Designing a small binder for a cupin domain from Martelella alba

How can a small protein hold on to a surface where greasy and charged groups lie side by side? On this cupin domain-containing protein from Martelella alba, the site mixes tryptophans and methionines with arginines and a histidine. A binder has to cover the nonpolar parts while leaving the polar ones a partner or access to water. All structures here are computed, and each change in binding is a prediction rather than a measurement.

The target sequence: MLLMSEAEGEMTAMRAWFRDGTVTHWHSHPRGQLLVALSGAGRACCEGGTVIALAPGDALWFPPGNRHWHGAAEGSDFSYISVQQVEDGAYVRWMEPVGQAKNEEPPR

The starting binder: MSRKSKMFLEAAGLPPEEYDLSDSQVQKILDVAREMLKDFPGAVVEQAFDKKKKEVAIRLTRDGKEDVREYPFSAFN

Predicted complex (target, then binder):
Amino acid sequence: MLLMSEAEGEMTAMRAWFRDGTVTHWHSHPRGQLLVALSGAGRACCEGGTVIALAPGDALWFPPGNRHWHGAAEGSDFSYISVQQVEDGAYVRWMEPVGQAKNEEPPR
Amino acid sequence: MSRKSKMFLEAAGLPPEEYDLSDSQVQKILDVAREMLKDFPGAVVEQAFDKKKKEVAIRLTRDGKEDVREYPFSAFN
Repeated sequence: MLLMSEAEGEMTAMRAWFRDGTVTHWHSHPRGQLLVALSGAGRACCEGGTVIALAPGDALWFPPGNRHWHGAAEGSDFSYISVQQVEDGAYVRWMEPVGQAKNEEPPR
Repeated sequence: MSRKSKMFLEAAGLPPEEYDLSDSQVQKILDVAREMLKDFPGAVVEQAFDKKKKEVAIRLTRDGKEDVREYPFSAFN
């Protein structure tokens, strides 16, 4: 954790490293999330969209309430910094895993 | 779930309720990283989790050099 807070409206910041094509669960952020790619090859997808490739230096903004996932591209590692604000004691809402057993890619 | 484990897992992009990681295990992982830093000062420290394999990897990087160590979760019981 790069910056930790539980106070309303304060920022949190994290450094994450994903290995070998692994990805987050679907999730959303009540006040949005800035994601800045640091190393490796990444991928991200918003609900209803297509998978976007990420390279070091790329940045994405996920709007408040937007369901999304992100992580490492297949066969690669990926690291990033993310920044999100606290609302009502939370900065994230976790949801289901990406894909079913037969489908590792999101429906869209 | 304890606060330390929750924050550690969320920083890794993982839903805390789906992992069985205690505060003690988290502290031991952080201690390994601290020991690695003694031999690699100023390195960036990152951790990655594999729920299926129940493994954690710790990576230190600096100036294009890296040191990566992998452990089963049970190494920190």

The binder's first helix lies against target M4, E6, Y91 and W94. The following loop meets H25 and W94, and three strands face R15, W17 and R19. Each round mutates the best design so far and is compared with it.

What happens if E70D shortens the acid on the binder's third strand that forms a salt bridge with target R19? The predicted effect is positive, and the mutation is kept. Aspartate makes the same bridge. With one fewer rotatable bond, it may give up less freedom in doing so.

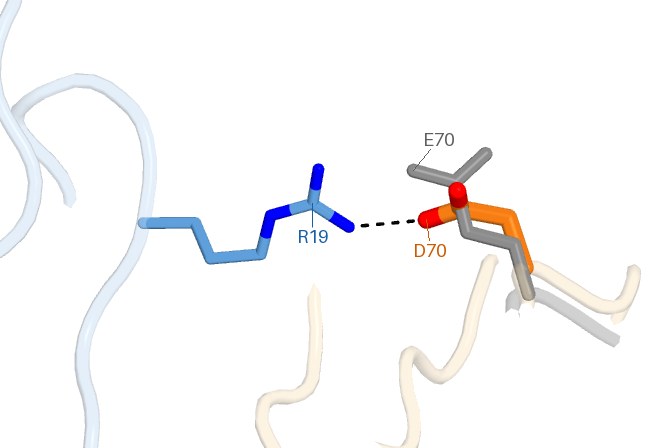
E70D beside target R19, with the old side chain in gray, the new one in orange and the target in blue. These views use one predicted model apiece and draw its polar contacts as dashes; only those that persist from model to model count as bonds in the text.

How does E18Y+E46Q fare, given that binder E18 rests on target H25, while E46 lies against R15 and W17 and pairs with the charge of R15? The pair is predicted to be neutral and is not adopted. Y18 still meets H25, and Q46 keeps both packing partners without the salt bridge. That bridge may be dispensable, unless the tyrosine offsets its loss.

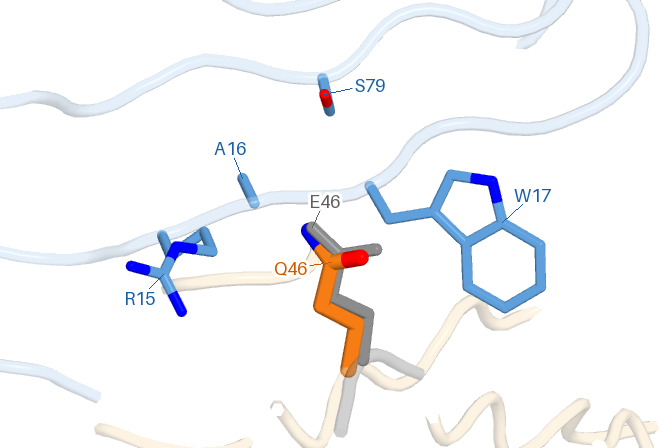
E46Q with target R15, A16, W17 and S79.

Binder P16 sits against target W94, and V68 only grazes W17 and R19. What does P16M+V68Y do? It brings a predicted gain, and both mutations go forward. M16 has no lasting target contact, whereas Y68 lies on W17 and hydrogen-bonds to R19. In the loop, binder G13 gains a backbone hydrogen bond with target H25, and L14 reaches T24. Either the new ring or a resettled loop could be responsible.

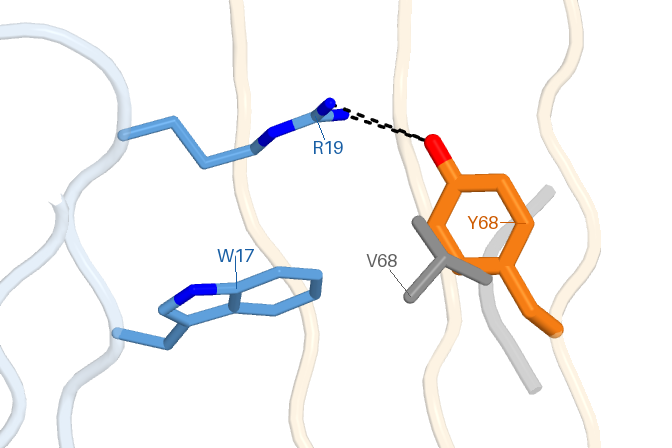
V68Y with target W17 and R19.

On the binder's first strand, A48 also touches target W17 and R19. What comes of A48Y? It is predicted to be severely damaging and is discarded. The model can no longer place the binder reliably. Alanine probably lets the sheet approach closely, leaving no room for a ring.

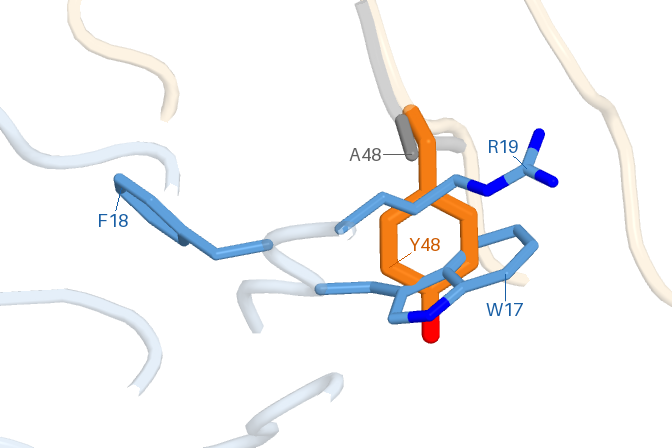
A48Y laid onto the earlier design's pose, with target W17, F18 and R19.

Binder P15 lies against both H25 and W94 of the target. How does P15S compare? The result is a large predicted loss, so proline stays. No dependable binding arrangement emerges. Serine offers less nonpolar surface and frees the backbone, and either could loosen the loop's fit against the two rings.

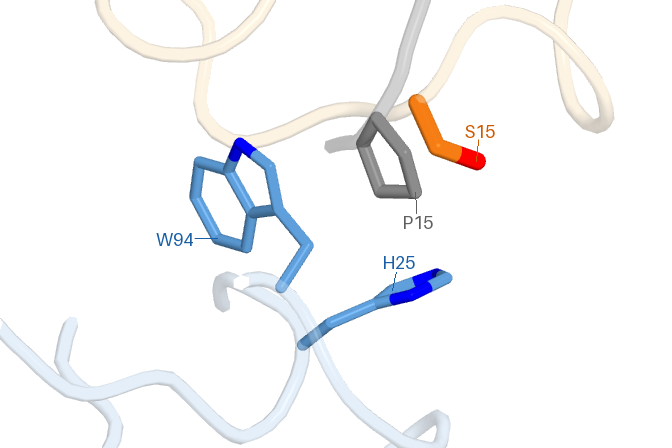
P15S with target H25 and W94.

What if V44E+E46V swaps two side chains along the binder's first strand, where V44 touches target R15 and E46 contacts R15 and W17? The swap is predicted to be strongly deleterious and is dropped. The binder's position becomes uncertain. An acid near an arginine is apparently not enough, and placement may matter, though the two mutations cannot be judged separately.

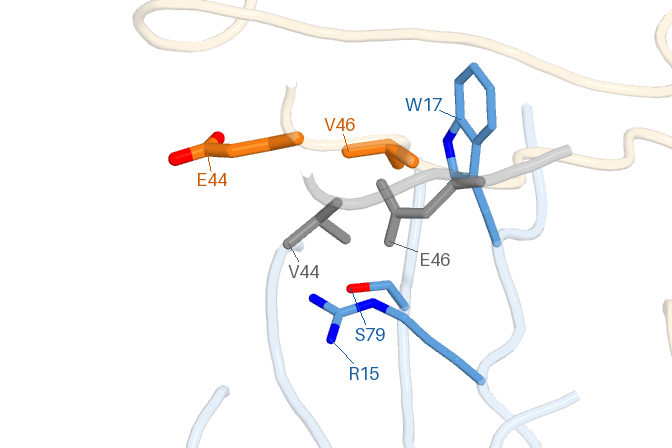
V44E+E46V laid onto the earlier design's pose, with target R15, W17 and S79.

In the binder's loop, L14 leans on target T24 and H25. What is the effect of L14H? The variant is far inferior by the score and is set aside. It yields no trustworthy model of the complex. A rigid, polar ring may be hard to fit here without leaving its nitrogens short of partners.

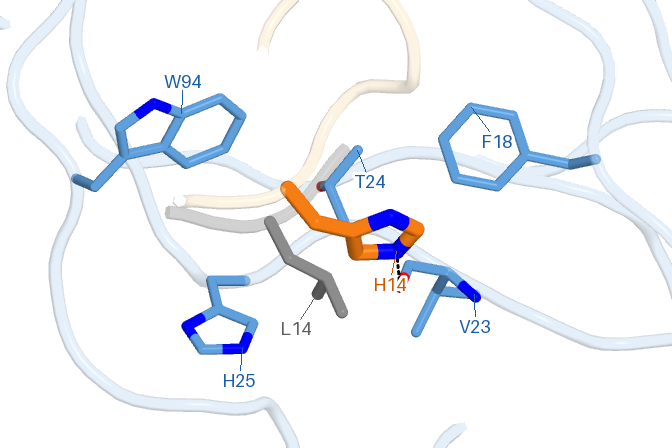
L14H with target F18, V23, T24, H25 and W94.

Binder E18 still touches target H25, and E46 still lies on W17 and bridges to R15. How does E18Y+E46D turn out? The predicted effect is negative, and both glutamates remain. Y18 keeps the H25 contact, and D46 keeps the packing and the bridge. However, binder R59 now sits near the like charge of target R15, and L14 loses T24. Since E18Y was tolerated alongside E46Q, suspicion falls on the shorter aspartate, although the background design has changed too.

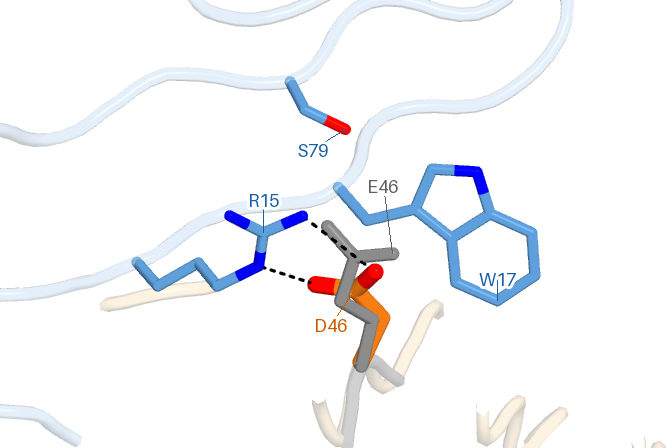
E46D with target R15, W17 and S79.

What about K4V+P15Y, which replaces a binder lysine that brushes target M4 and the proline that meets H25 and W94? It is predicted to be highly damaging and is not kept. The computation finds no convincing placement. Given the serine result, losing proline is the likelier cause, but K4V is not tested alone.

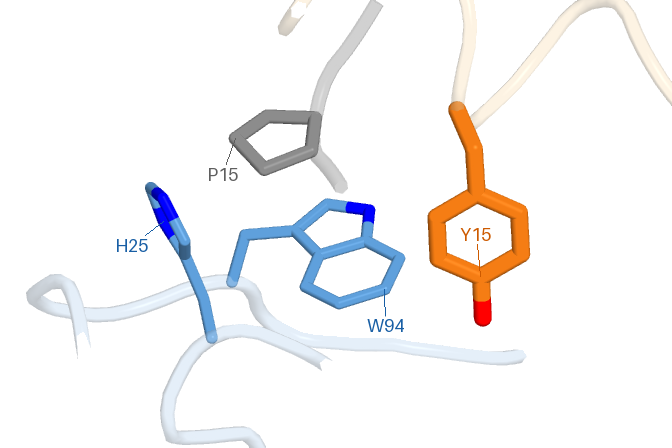
P15Y laid onto the earlier design's pose, with target H25 and W94.

P15W+R59L changes that same proline along with binder R59, which lies against target W17. Where does this leave the design? With a large predicted loss, so it is dropped. Again the binding arrangement is unresolved. R59L may contribute, but small and large replacements for P15 have now shared this outcome, which suggests that proline's compact ring and constrained backbone matter.

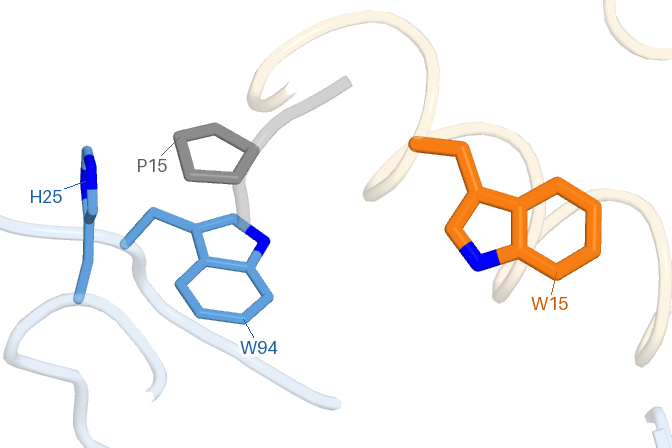
P15W laid onto the earlier design's pose, with target H25 and W94.

What does E46W do on its own, in place of the binder glutamate that contacts target W17 and pairs with R15? It is predicted to be deleterious, and glutamate is retained. The tryptophan spreads across R15, A16, W17 and S79 but has no charge for the arginine. Because glutamine was tolerated, bulk or poor polar matching is a likelier reason than lost charge alone. Touching more residues does not guarantee a better fit.

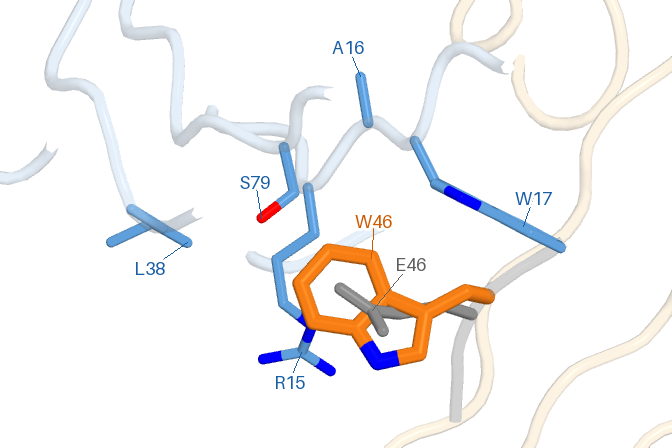
E46W with target R15, A16, W17, L38 and S79.

Next door, binder Q47 has only a glancing contact with target W17. Does Q47Y matter? It is predicted to be advantageous and joins the best design so far. Y47 hardly meets W17 either, so the contacts do not explain the gain. Tyrosine favors strands and may steady the binder's own sheet.

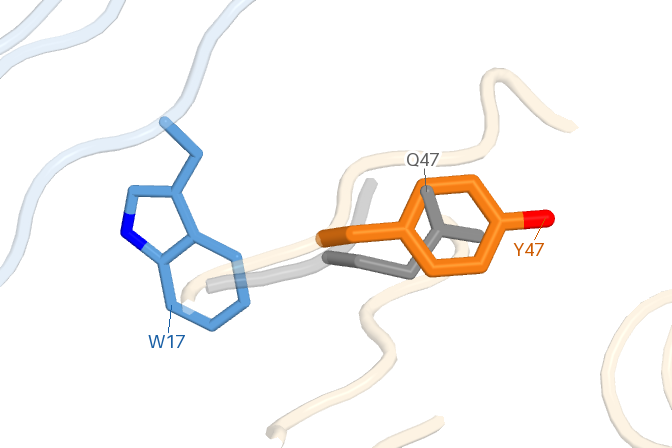
Q47Y with target W17.

Binder M16 makes no consistent contact with the target. What follows when M16P restores the original residue? The predicted effect is strongly negative, so methionine stays. Proline regains target W94, and L14 reaches F18, but the first helix loses contacts: binder R3 with target E6, K4 with M4, and M7 with M1. A second proline in the loop may shift how that helix sits. This also suggests that P16M contributed to the earlier paired gain.

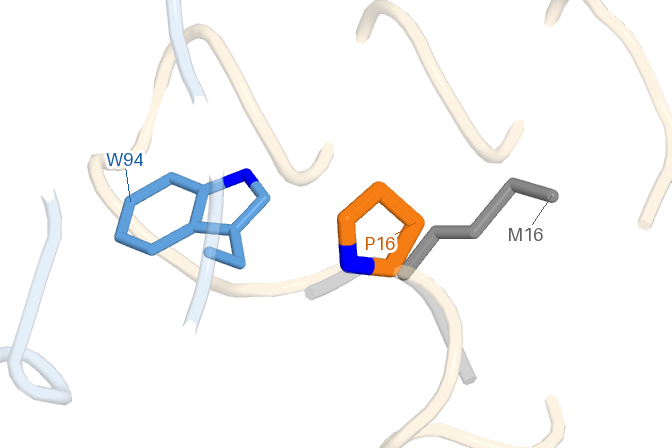
M16P with target W94.

Q27M+Y68V alters a residue in the binder's second helix with no stable target contact, and removes the tyrosine that lies on target W17 and hydrogen-bonds to R19. How does it compare? It is superior by the score, and both mutations are carried forward. M27 also lacks a steady contact, and V68 only skims W17, so the interface offers no clear explanation. Methionine may help the binder's own helix. The credit cannot be divided, but this design evidently does without Y68.

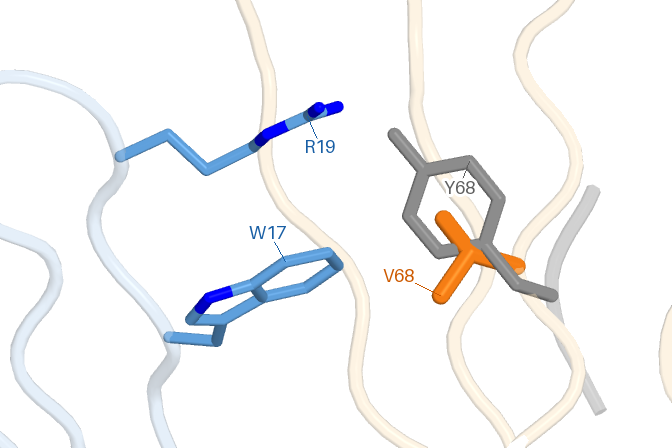
Y68V with target W17 and R19.

From the first helix, binder M7 nestles among target M1, M4, T12 and Y91. What is the result of M7F? A large predicted loss follows, and methionine is kept. Phenylalanine retains those partners and adds L3 and M14, while binder R59 forms a salt bridge with target D77. The contacts alone do not account for the loss. Perhaps flexible methionine follows this uneven patch better than a rigid ring.

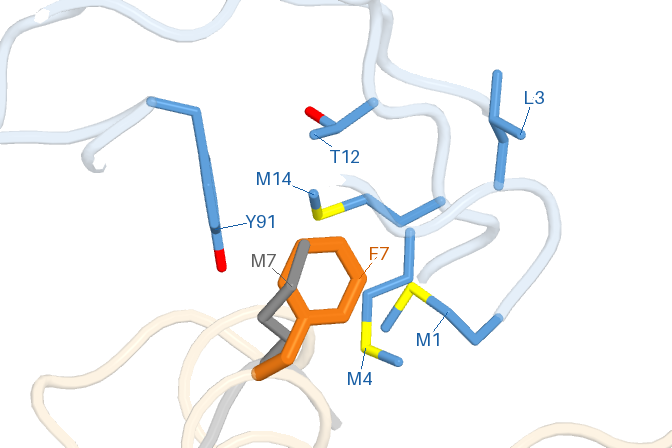
M7F with target M1, L3, M4, T12, M14 and Y91.

And what of L14A, which trims the binder leucine resting on target T24 and H25? It is predicted to be tolerated, with no clear gain, so leucine remains. Alanine keeps H25 and gives up T24, while binder M7 picks up target M14. Leucine's bulk thus seems unnecessary, and the trouble with histidine more likely lay in its polarity or shape.

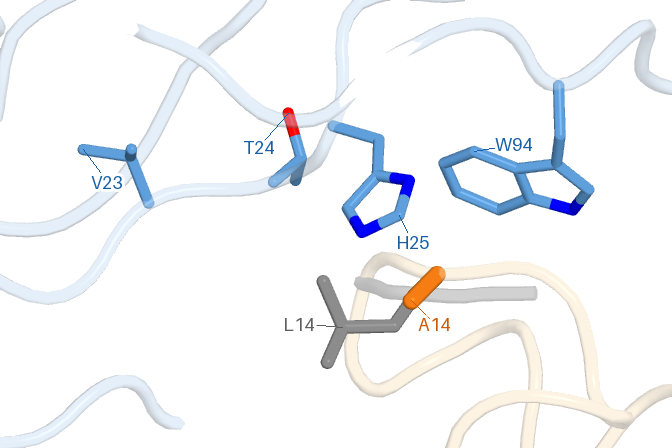
L14A with target V23, T24, H25 and W94.

The best design overall carries P16M+Q27M+Q47Y+E70D. It is far superior to the start by the score, and its interface is modelled with confidence.

Its sequence: MSRKSKMFLEAAGLPMEEYDLSDSQVMKILDVAREMLKDFPGAVVEYAFDKKKKEVAIRLTRDGKEDVRDYPFSAFN

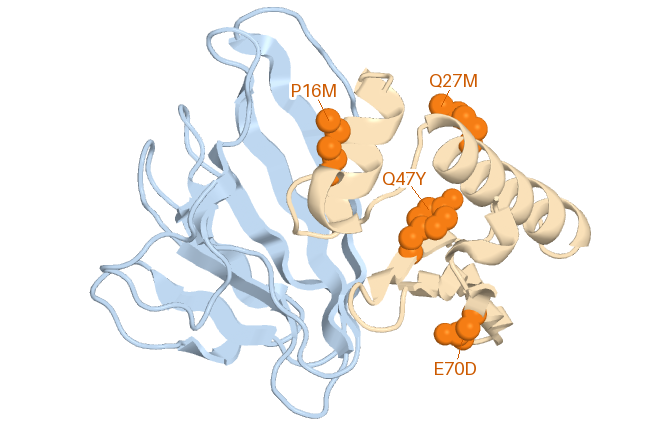
The final complex, with the target in pale blue, the binder in pale orange and the side chains that differ from the start as orange spheres.

So what does this target want from a binder? On the first helix, the predictions favor flexible methionine at position 7 against target M1, M4, T12 and Y91. Binder E10, never varied, hydrogen-bonds to Y91 and W94. In the loop they favor proline at 15 against H25 and W94, a nonpolar leucine or alanine at 14, and methionine over proline at 16.

Facing target R15, W17 and R19, they favor a small residue at 48, glutamate or perhaps glutamine at 46, and aspartate at 70 to pair with R19. Binder V44, A57 and R59 complete this face, though none was tested alone. Tyrosine at 47 is predicted to help with little direct contact. The predictions argue against replacing P15 and against rings at 7, 14, 46 and 48, even where a larger side chain reaches more of the target.